# Fitting a minibinder to a pentatricopeptide repeat protein

A hydrophobic patch bordered by charged residues poses two problems for a binder: it must cover the nonpolar surface closely, and it must leave nearby charges either paired or solvated. That was the situation here, where leucine, isoleucine and phenylalanine lay among arginines, lysines and glutamates. The target was a pentatricopeptide repeat-containing protein from Coptis chinensis, possibly a single domain of it.

Target sequence: MVAEADKLVDEMLSKSVQADVTTYTILFDAYFKQERIRNVLKWFLHLVLKTALEPSFALVNSVCSGLINKGVIEEAGEILERMTVTQRGGHQKPFLFANSYELLLTESCKQGKIDLVWDLPCVMVRYNIGATPKLHGIVPEAFGKEDRVDQIESKLQQLTVQRYGGVVR

Starting minibinder, 83 residues: SDSVEKVVEKFRAVEEEVEKIVEASDDPDSKAIKRVAKAIKKVIDEVEKVLADESDADKKQQLETILSIAELLLVLLKMLQSQ

A model of the two together, with the target as the first chain:
Amino acid sequence: MVAEADKLVDEMLSKSVQADVTTYTILFDAYFKQERIRNVLKWFLHLVLKTALEPSFALVNSVCSGLINKGVIEEAGEILERMTVTQRGGHQKPFLFANSYELLLTESCKQGKIDLVWDLPCVMVRYNIGATPKLHGIVPEAFGKEDRVDQIESKLQQLTVQRYGGVVR
Amino acid sequence: SDSVEKVVEKFRAVEEEVEKIVEASDDPDSKAIKRVAKAIKKVIDEVEKVLADESDADKKQQLETILSIAELLLVLLKMLQSQ
């Protein structure tokens, strides 16, 4: 699988076929399935250096999803935050980043990364990133009966406000 | 200006060092990763100083692009070292 993915990219380049986000997503998925996280990182470094490709939502989601599945959740959050900061100016598509944050938060809950589950909504508030009400059924359960659950629900309410900006008619 | 050209040159030198790490056949040398990460942090600081004084919109965009790339490289090198 991995050797085939490398060969596919080489063939695309030799035929002057333009590599796109879908191609890199397939490559990263193949490497993650083979437990080759270091190769994902080296290829992503290569991509950044050689193409000056600014990460898209799909590419960030692919890398973050793979890292989360391999237990590197905190690092996935750091990548996502760097991508969020670099999406300066102009009309961005906040829902593309909102989905990535929601995925990260959901998977952090599933893996019991409670400190990260506590911290991620704060990051989202800071960068005016909204979230869907689906998190209201997921995030508080990660805390169980902890006293902090009321504080996290308050932040989730704020993320819903940030997503919708007001009353939906 | 020549300040922008200077930091661009320094960034290119850092890109070459990262490229050597990426092209290593096996495990990257942890000492080399640390050295390159330190160099990237220095370039980030210098870009930020030049950016603060720059008024030309095209040059500011170039510096912001370099800053974005440099910060991403630093995150990825840190991860590579820990994996």
């Amino acid at each position: 699988m991995v050797a085939e993915a490398d060969k596919l990219v080489d063939e695309m380049l030799s035929k002057s076929v333009q590599a796109d986000v879908t191609t890199y997503t397939i490559l990263f998925d193949a490497y993650f399935k083979q437990e080759r996280i270091r190769n994902v990182l080296k290829w992503f470094l290569h991509l950044v250096l050689k193409t000056a490709l600014e990460p898209s939502f799909a590419l960030v989601n692919s890398v973050c999803s793979g890292l989360i599945n391999k237990g590197v959740i905190e690092e996935a959050g750091e990548i996502l935050e760097r991508m969020t900061v670099t999406q300066r100016g102009g009309h961005q598509k906040p829902f593309l980043f909102a989905n990535s944050y929601e995925l990260l938060l959901t998977e952090s809950c599933k893996q019991g990364k409670i400190d990260l589950v506590w911290d991620l909504p704060c990051v989202m508030v800071r960068y005016n990133i909204g979230a869907t009400p689906k998190l209201h059924g997921i995030v508080p359960e990660a805390f169980g009966k902890e006293d902090r659950v009321d504080q996290i629900e308050s932040k989730l309410q704020q993320l819903t406000v940030q997503r919708y900006g007001g009353v939906v008619r | 200006s020549d300040s922008v050209e200077k930091v661009v040159e320094k960034f290119r030198a850092v890109e070459e060092e990262v490229e050597k790490i990426v092209e290593a056949s096996d495990d990257p040398d942890s000492k080399a990763i640390k050295r390159v990460a330190k160099a990237i942090k220095k370039v980030i600081d210098e870009v930020e100083k030049v950016l603060a004084d720059e008024s030309d919109a095209d040059k500011k965009q170039q510096l912001e692009t370099i800053l974005s790339i440099a910060e991403l490289l630093l995150v990825l090198l840190k991860m590579l070292q820990s994996q």

All structures and outcomes here were model predictions, and experiments might show otherwise.

At the start, the binder's third helix laid Leu72, Leu73, Val75, Leu76, Met79 and Leu80 against the target, while its first helix and the following loop added packing and salt bridges. Each step altered the best design so far, called the reference, and was judged against it.

## Step 1

Once Glu71Thr + Leu76Val + Leu80Val was made, the predicted interaction was undermined. Leu76 had rested on target Phe44 and Leu45, whereas the shorter valine met Leu41. Val80 traded target Lys42 for Ile37 and lost a backbone hydrogen bond to Arg38, while Thr71 reached target Ile79. The binder shifted, breaking Glu19's salt bridge to target Lys50. Three smaller, beta-branched residues probably spoiled the fit of the third helix.

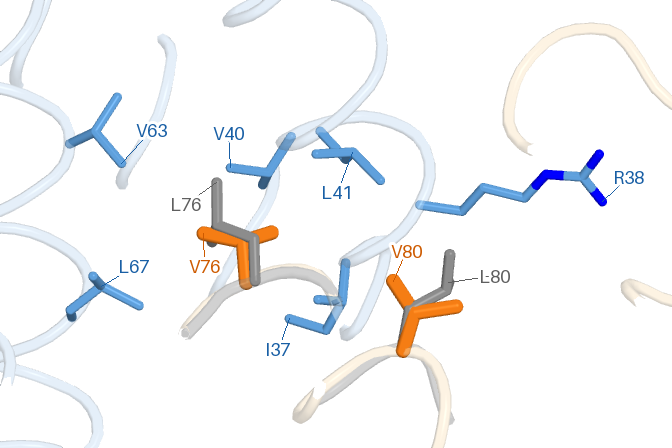
Leu76Val + Leu80Val near target Ile37, Arg38 and Leu41, with the old binder laid onto the new pose (old side chains gray, new ones orange, target residues blue). Only one of the repeated predictions is pictured each time, with dashes for its possible hydrogen bonds; the text counts only contacts that most of the models share.

## Step 2

With Glu15Lys + Ser68Asp + Ile69Lys, the complex was expected to form about as readily, so the reference stayed. Lys15 kept the first helix's contact with target Leu49. On the third helix, Asp68 remained against target Thr86 and added a salt bridge to Arg88, and Lys69 leaned on target Val48. Exposed ion pairs often barely repay the cost of shedding water, which may explain the tie.

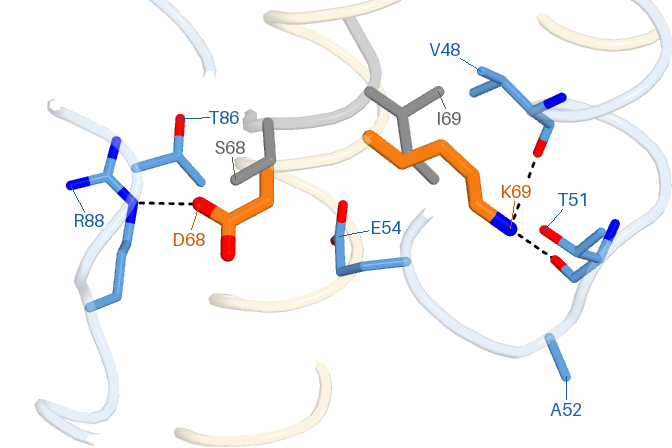
Ser68Asp + Ile69Lys near target Val48, Thr86 and Arg88.

## Step 3

The Glu19Tyr + Leu80Phe substitutions were roughly neutral for predicted affinity and were not kept. Tyr19 gave up the salt bridge to target Lys50 and only grazed the surface. Phe80 retained leucine's contacts with target Arg38 and Lys42 and extended to Leu45. A loss and a gain may have cancelled, or both may have been small.

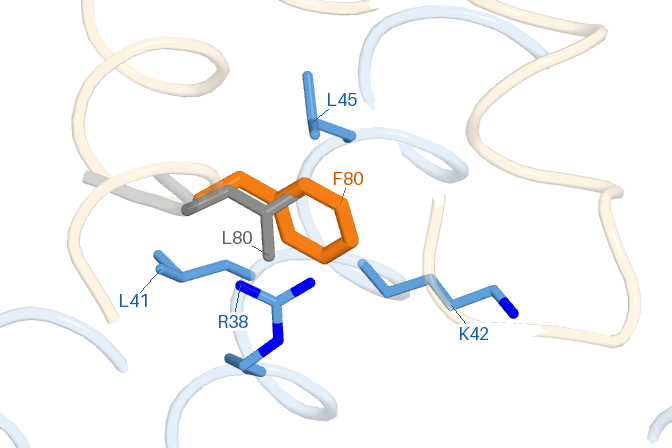
Leu80Phe among target Arg38, Leu41, Lys42 and Leu45.

## Step 4

Glu64Tyr + Glu71Lys + Leu77Pro was tried, and modelled binding dropped. None of these third-helix positions had engaged the target much, before or after. Yet the binder moved, separating Leu72 from target Val48 and Leu76 from target Phe44. Proline, which lacks the amide hydrogen a helix relies on, was the likeliest cause, although it was not tested alone.

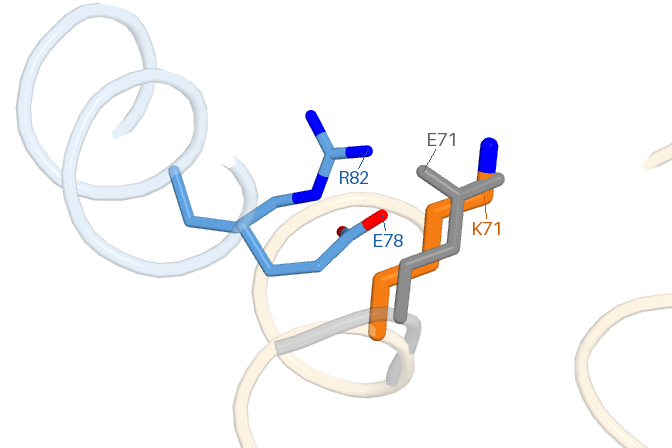
Glu71Lys near target Glu78 and Arg82, with the old binder laid onto the new pose.

## Step 5

After the binder changes Leu67Val + Leu80Phe, the predicted interaction was much as in the reference, which stood. Position 67 lost only a glancing touch with target Arg88. Phe80 still lay against target Arg38 and Lys42, but backbone hydrogen bonds from binder positions 80 and 24 disappeared, apparently at little net cost.

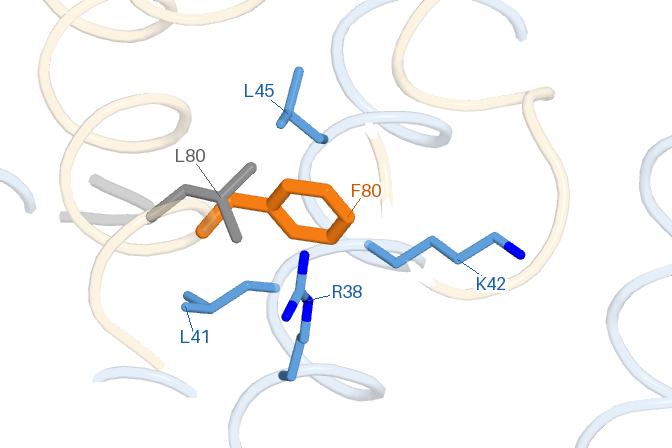
Leu80Phe beside target Arg38, Leu41, Lys42 and Leu45.

## Step 6

When the binder underwent Asp27Ala + Leu76Arg, the complex was predicted to form far less readily. No reliable placement emerged, so only the old contacts offered clues. Alanine removed the loop charge that had paired with target Arg38, and arginine introduced a charge where leucine had covered target Phe44 and Leu45. Either could have hurt, and burying an unpaired charge is especially costly.

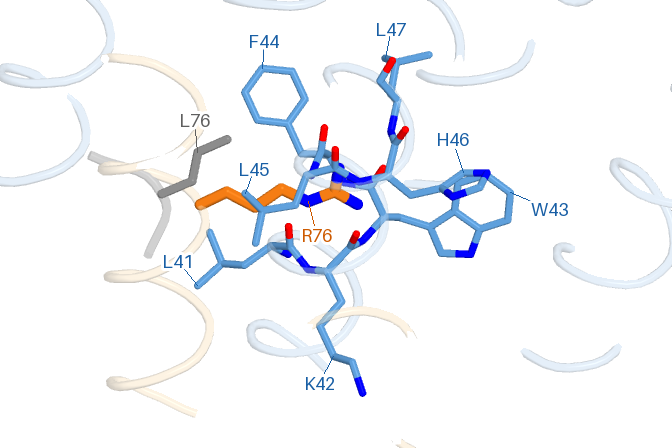
Leu76Arg near target Leu41, Phe44 and Leu45, with the variant laid onto the earlier design's pose.

## Step 7

Ser68Lys + Leu80Phe left computed affinity about level and was set aside. Position 68 moved from target Thr86 to Pro55 and Met83, and Phe80 settled against target Ile37, Arg38 and Leu41. The binder shifted, losing Glu19's salt bridge while Val18 exchanged target Leu49 for Leu45. The new contacts seemingly compensated for the old.

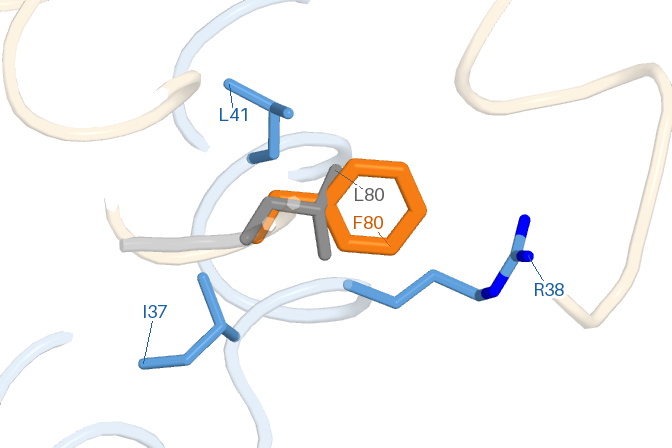
Leu80Phe near target Ile37, Arg38 and Leu41, with the old binder laid onto the new pose.

## Step 8

Next came Ile21Val + Asp27Glu + Leu73Lys, and binding fell, according to the model. Glu27 kept aspartate's charge but lost its salt bridge to target Arg38, a reminder that ion pairs depend on geometry. Lys73 kept leucine's contacts with target Val48 and Leu49 and added Leu45, probably an unfavorable setting for a charge. Val21 lost only a faint contact with target Lys42.

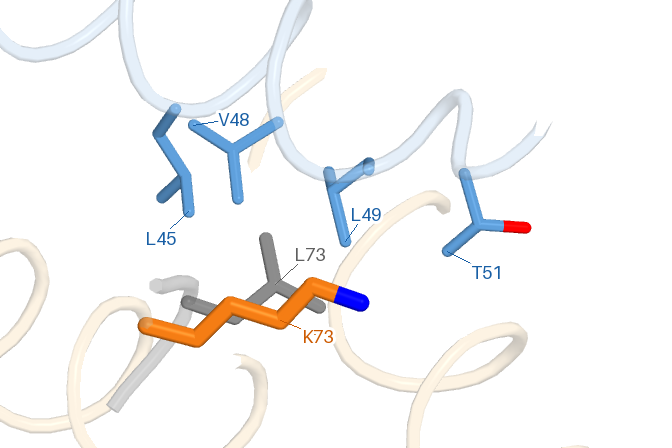
Leu73Lys against target Leu45, Val48 and Leu49.

## Step 9

Once Glu71Asp + Leu76Lys + Lys78Arg was made, the predicted interaction was severely undermined, and the binder could not be placed with confidence. The changes at 71 and 78 conserved charge, including the one that had paired with target Glu78. Suspicion therefore fell mainly on Lys76, another cation at the position facing target Phe44 and Leu45.

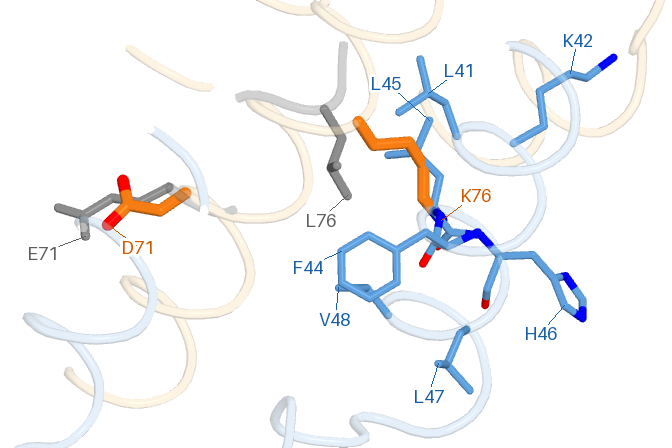
Glu71Asp + Leu76Lys with target Phe44, Leu45 and Val48, the variant laid onto the earlier design's pose.

## Step 10

With Leu73Tyr + Leu76Phe + Met79Gln, the complex was expected to form less readily. Phe76 added target Leu41 and Ile79 to leucine's partners, and Tyr73 exchanged target Val48 for Leu45. Gln79 hydrogen-bonded to target Glu75 but surrendered methionine's packing with target Leu67 and Ile79. Binder Leu72 and Leu80 also lost contacts, suggesting that the rings disturbed their neighbors' fit.

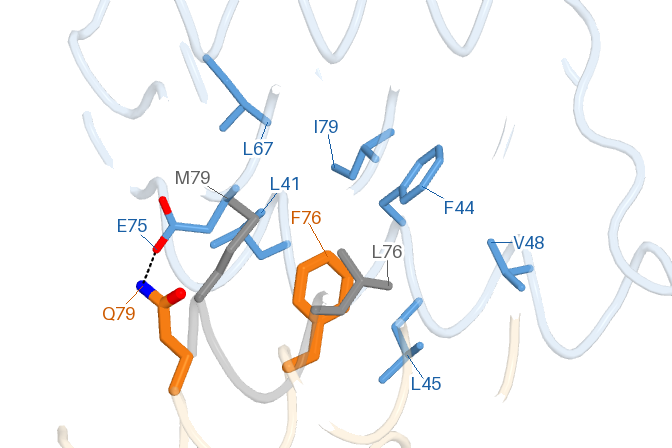
Leu76Phe + Met79Gln among target Leu41, Phe44, Leu67, Glu75 and Ile79.

## Step 11

The Pro28Trp + Leu76Tyr substitutions greatly reduced predicted affinity and left no trustworthy arrangement to inspect. Pro28 had rested on target Arg38, and tryptophan may have reshaped its loop. Tyrosine would have brought both bulk and a hydroxyl to the nonpolar surface under Leu76.

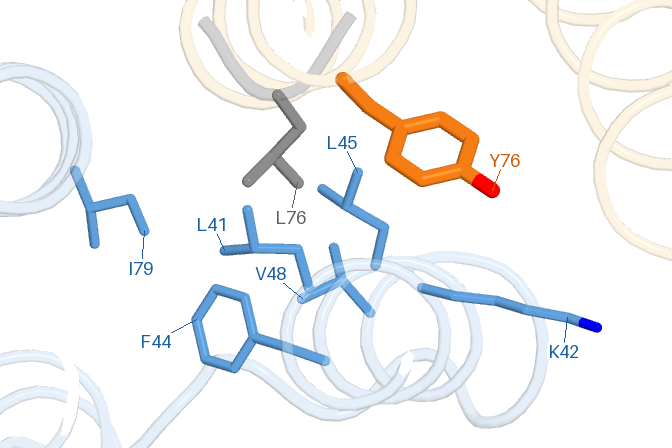
Leu76Tyr with target Leu41, Phe44, Leu45 and Ile79.

## Step 12

Gln61Phe + Gln83Ser was tried, and modelled binding rose, making this the new reference. Gln61, on the third helix, had made no lasting contact. Phe61 lay against target Arg88 and formed a backbone hydrogen bond with it, and binder Thr65 bonded to the same arginine. Aromatic rings pack well against arginine, which plausibly helped.

At the binder's terminus, Ser83 replaced packing on target Ile37 and Leu41 with packing and a backbone hydrogen bond at Arg38. The two changes could not be credited separately.

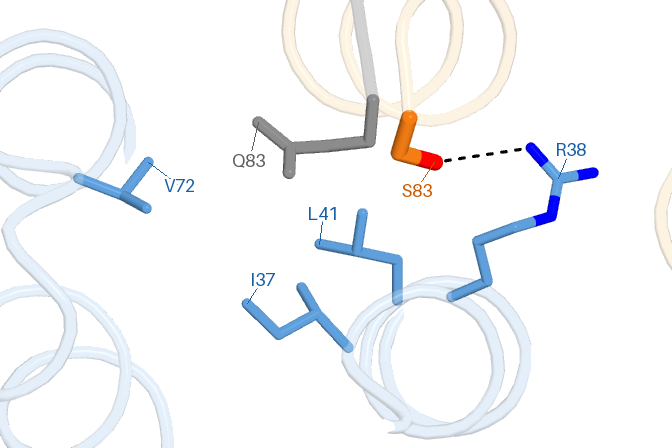
Gln83Ser near target Ile37, Arg38 and Leu41.

## Step 13

After Ala24Met + Asp26Glu + Glu71Asp, the computed interaction was weaker. In the new reference, Glu71 formed a salt bridge with target Arg82, and aspartate, one methylene shorter, apparently could not reach. Met24 gained a backbone hydrogen bond to target Lys42 as binder Ser25 lost one, and position 26 stayed marginal. Phe61's hydrogen bond to target Arg88 also vanished.

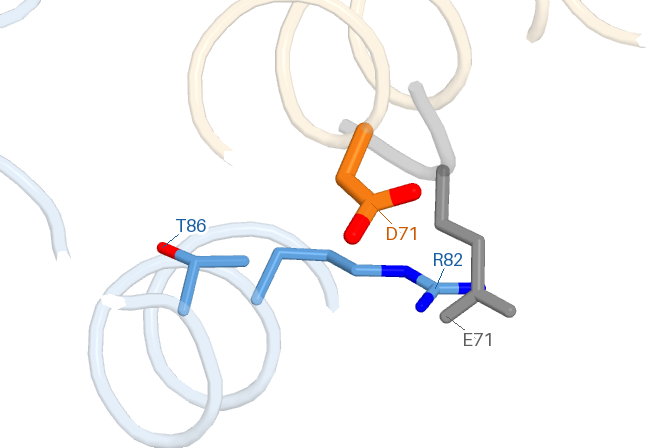
Glu71Asp near target Arg82 and Thr86.

## Step 14

When the binder underwent Glu15Ser + Glu64Arg + Leu76His, the complex was predicted to form much less readily, with no dependable pose. Glu15 had touched target Leu49, and Glu64 had paired with target Arg88, which an arginine would tend to repel. Histidine put a polar ring where leucine had met target Phe44, Leu45 and Ile79. The damage may have been shared.

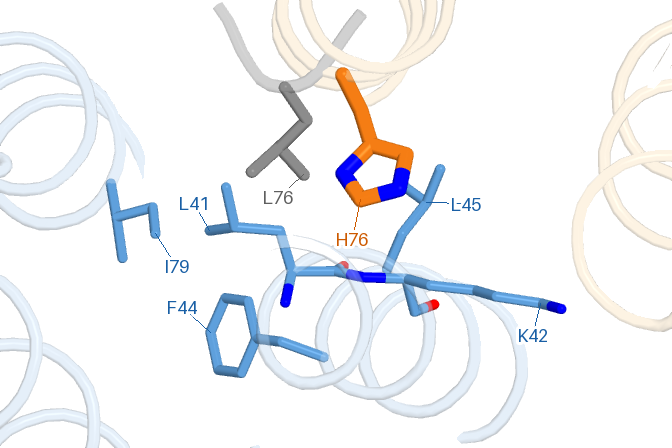
Leu76His with target Phe44, Leu45 and Ile79.

## Step 15

The Val22Gln + Ser83Val substitutions lowered expected affinity. On the first helix, Gln22 kept contact with target Leu45 and His46 and added Lys42, but set a polar amide near nonpolar surface. Val83 stayed against target Arg38 without serine's hydrogen bond. More distant bonds, from Phe61 and Thr65 to target Arg88, were also lost, for reasons the local contacts did not reveal.

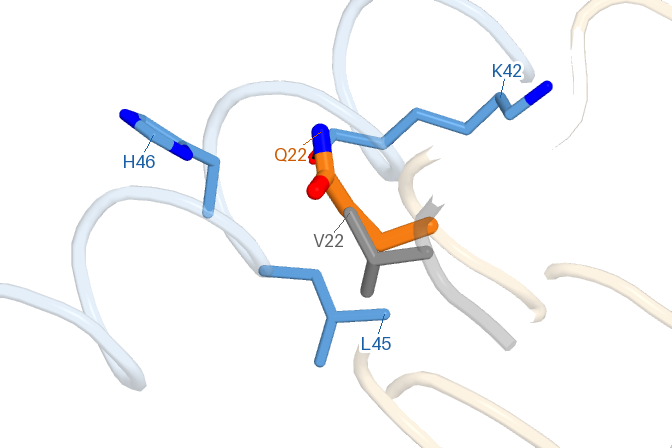
Val22Gln beside target Lys42, Leu45 and His46.

## Step 16

Glu19Leu + Asp26Pro + Ser68Ala was tried, and binding rose, per the model, so all three changes were kept. Leu19 traded the salt bridge to target Lys50 for packing against Leu49 and Lys50. Binder Glu23 paired with that lysine and gained a hydrogen bond to target His46.

Ala68 lost serine's hydrogen bond to the backbone of target Arg82 but stayed on Val85. Pro26, like the aspartate before it, only brushed target Lys42. Proline may have stiffened the loop and alanine steadied the helix, though no change was isolated.

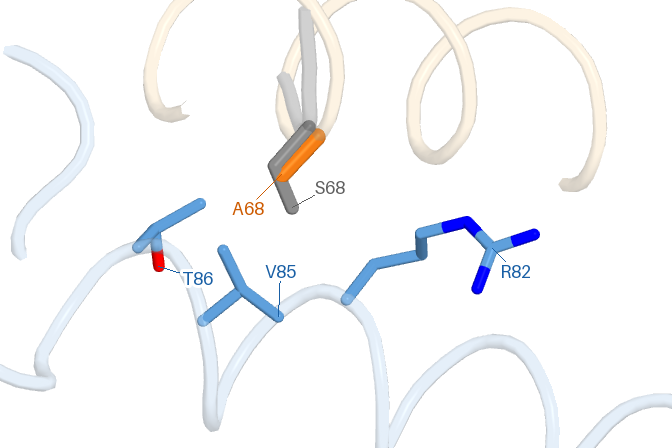
Ser68Ala near target Arg82, Val85 and Thr86.

## The resulting design

The best design came from step 16 and was predicted to bind far better than the start, with a confidently modelled interface. It carried Glu19Leu + Asp26Pro + Gln61Phe + Ser68Ala + Gln83Ser.

Final sequence: SDSVEKVVEKFRAVEEEVLKIVEASPDPDSKAIKRVAKAIKKVIDEVEKVLADESDADKKFQLETILAIAELLLVLLKMLQSS

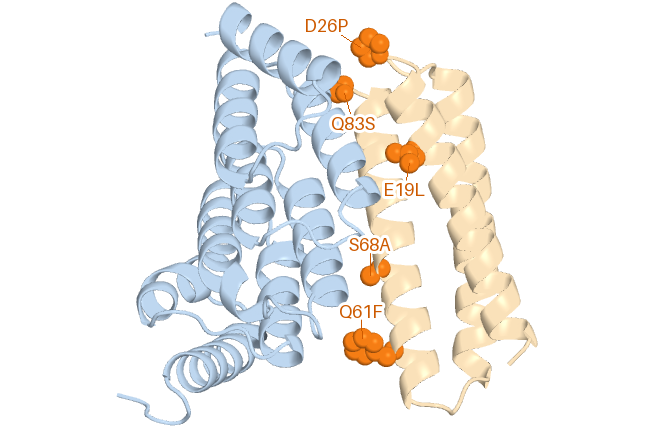
The whole final complex, with the target pale blue, the binder pale orange and side chains that differ from the start as orange spheres.

## What the predictions favored

The predictions favored an aliphatic core on the binder's third helix, formed by Leu72, Leu73, Leu76, Met79 and Leu80. Leu76 looked the most demanding, although it never changed alone: variants with valine or phenylalanine fared worse, and those with arginine, lysine, tyrosine or histidine far worse. Position 80 tolerated phenylalanine, and position 68 accepted both small and charged residues. On the first helix, nonpolar Val18, Leu19 and Val22 covered target Leu45 and Leu49.

Around this core, the favored design paired its acids with the target's bases: Glu23 with Lys50, Asp27 with Arg38, Glu64 with Arg88 and Glu71 with Arg82. Binder Phe61 and Thr65 also engaged target Arg88.

The changes to avoid, as inferred from these combinations, were charge or polarity in the core, a different size at position 76, proline within the third helix, and altered length or charge in the acids facing the target's arginines.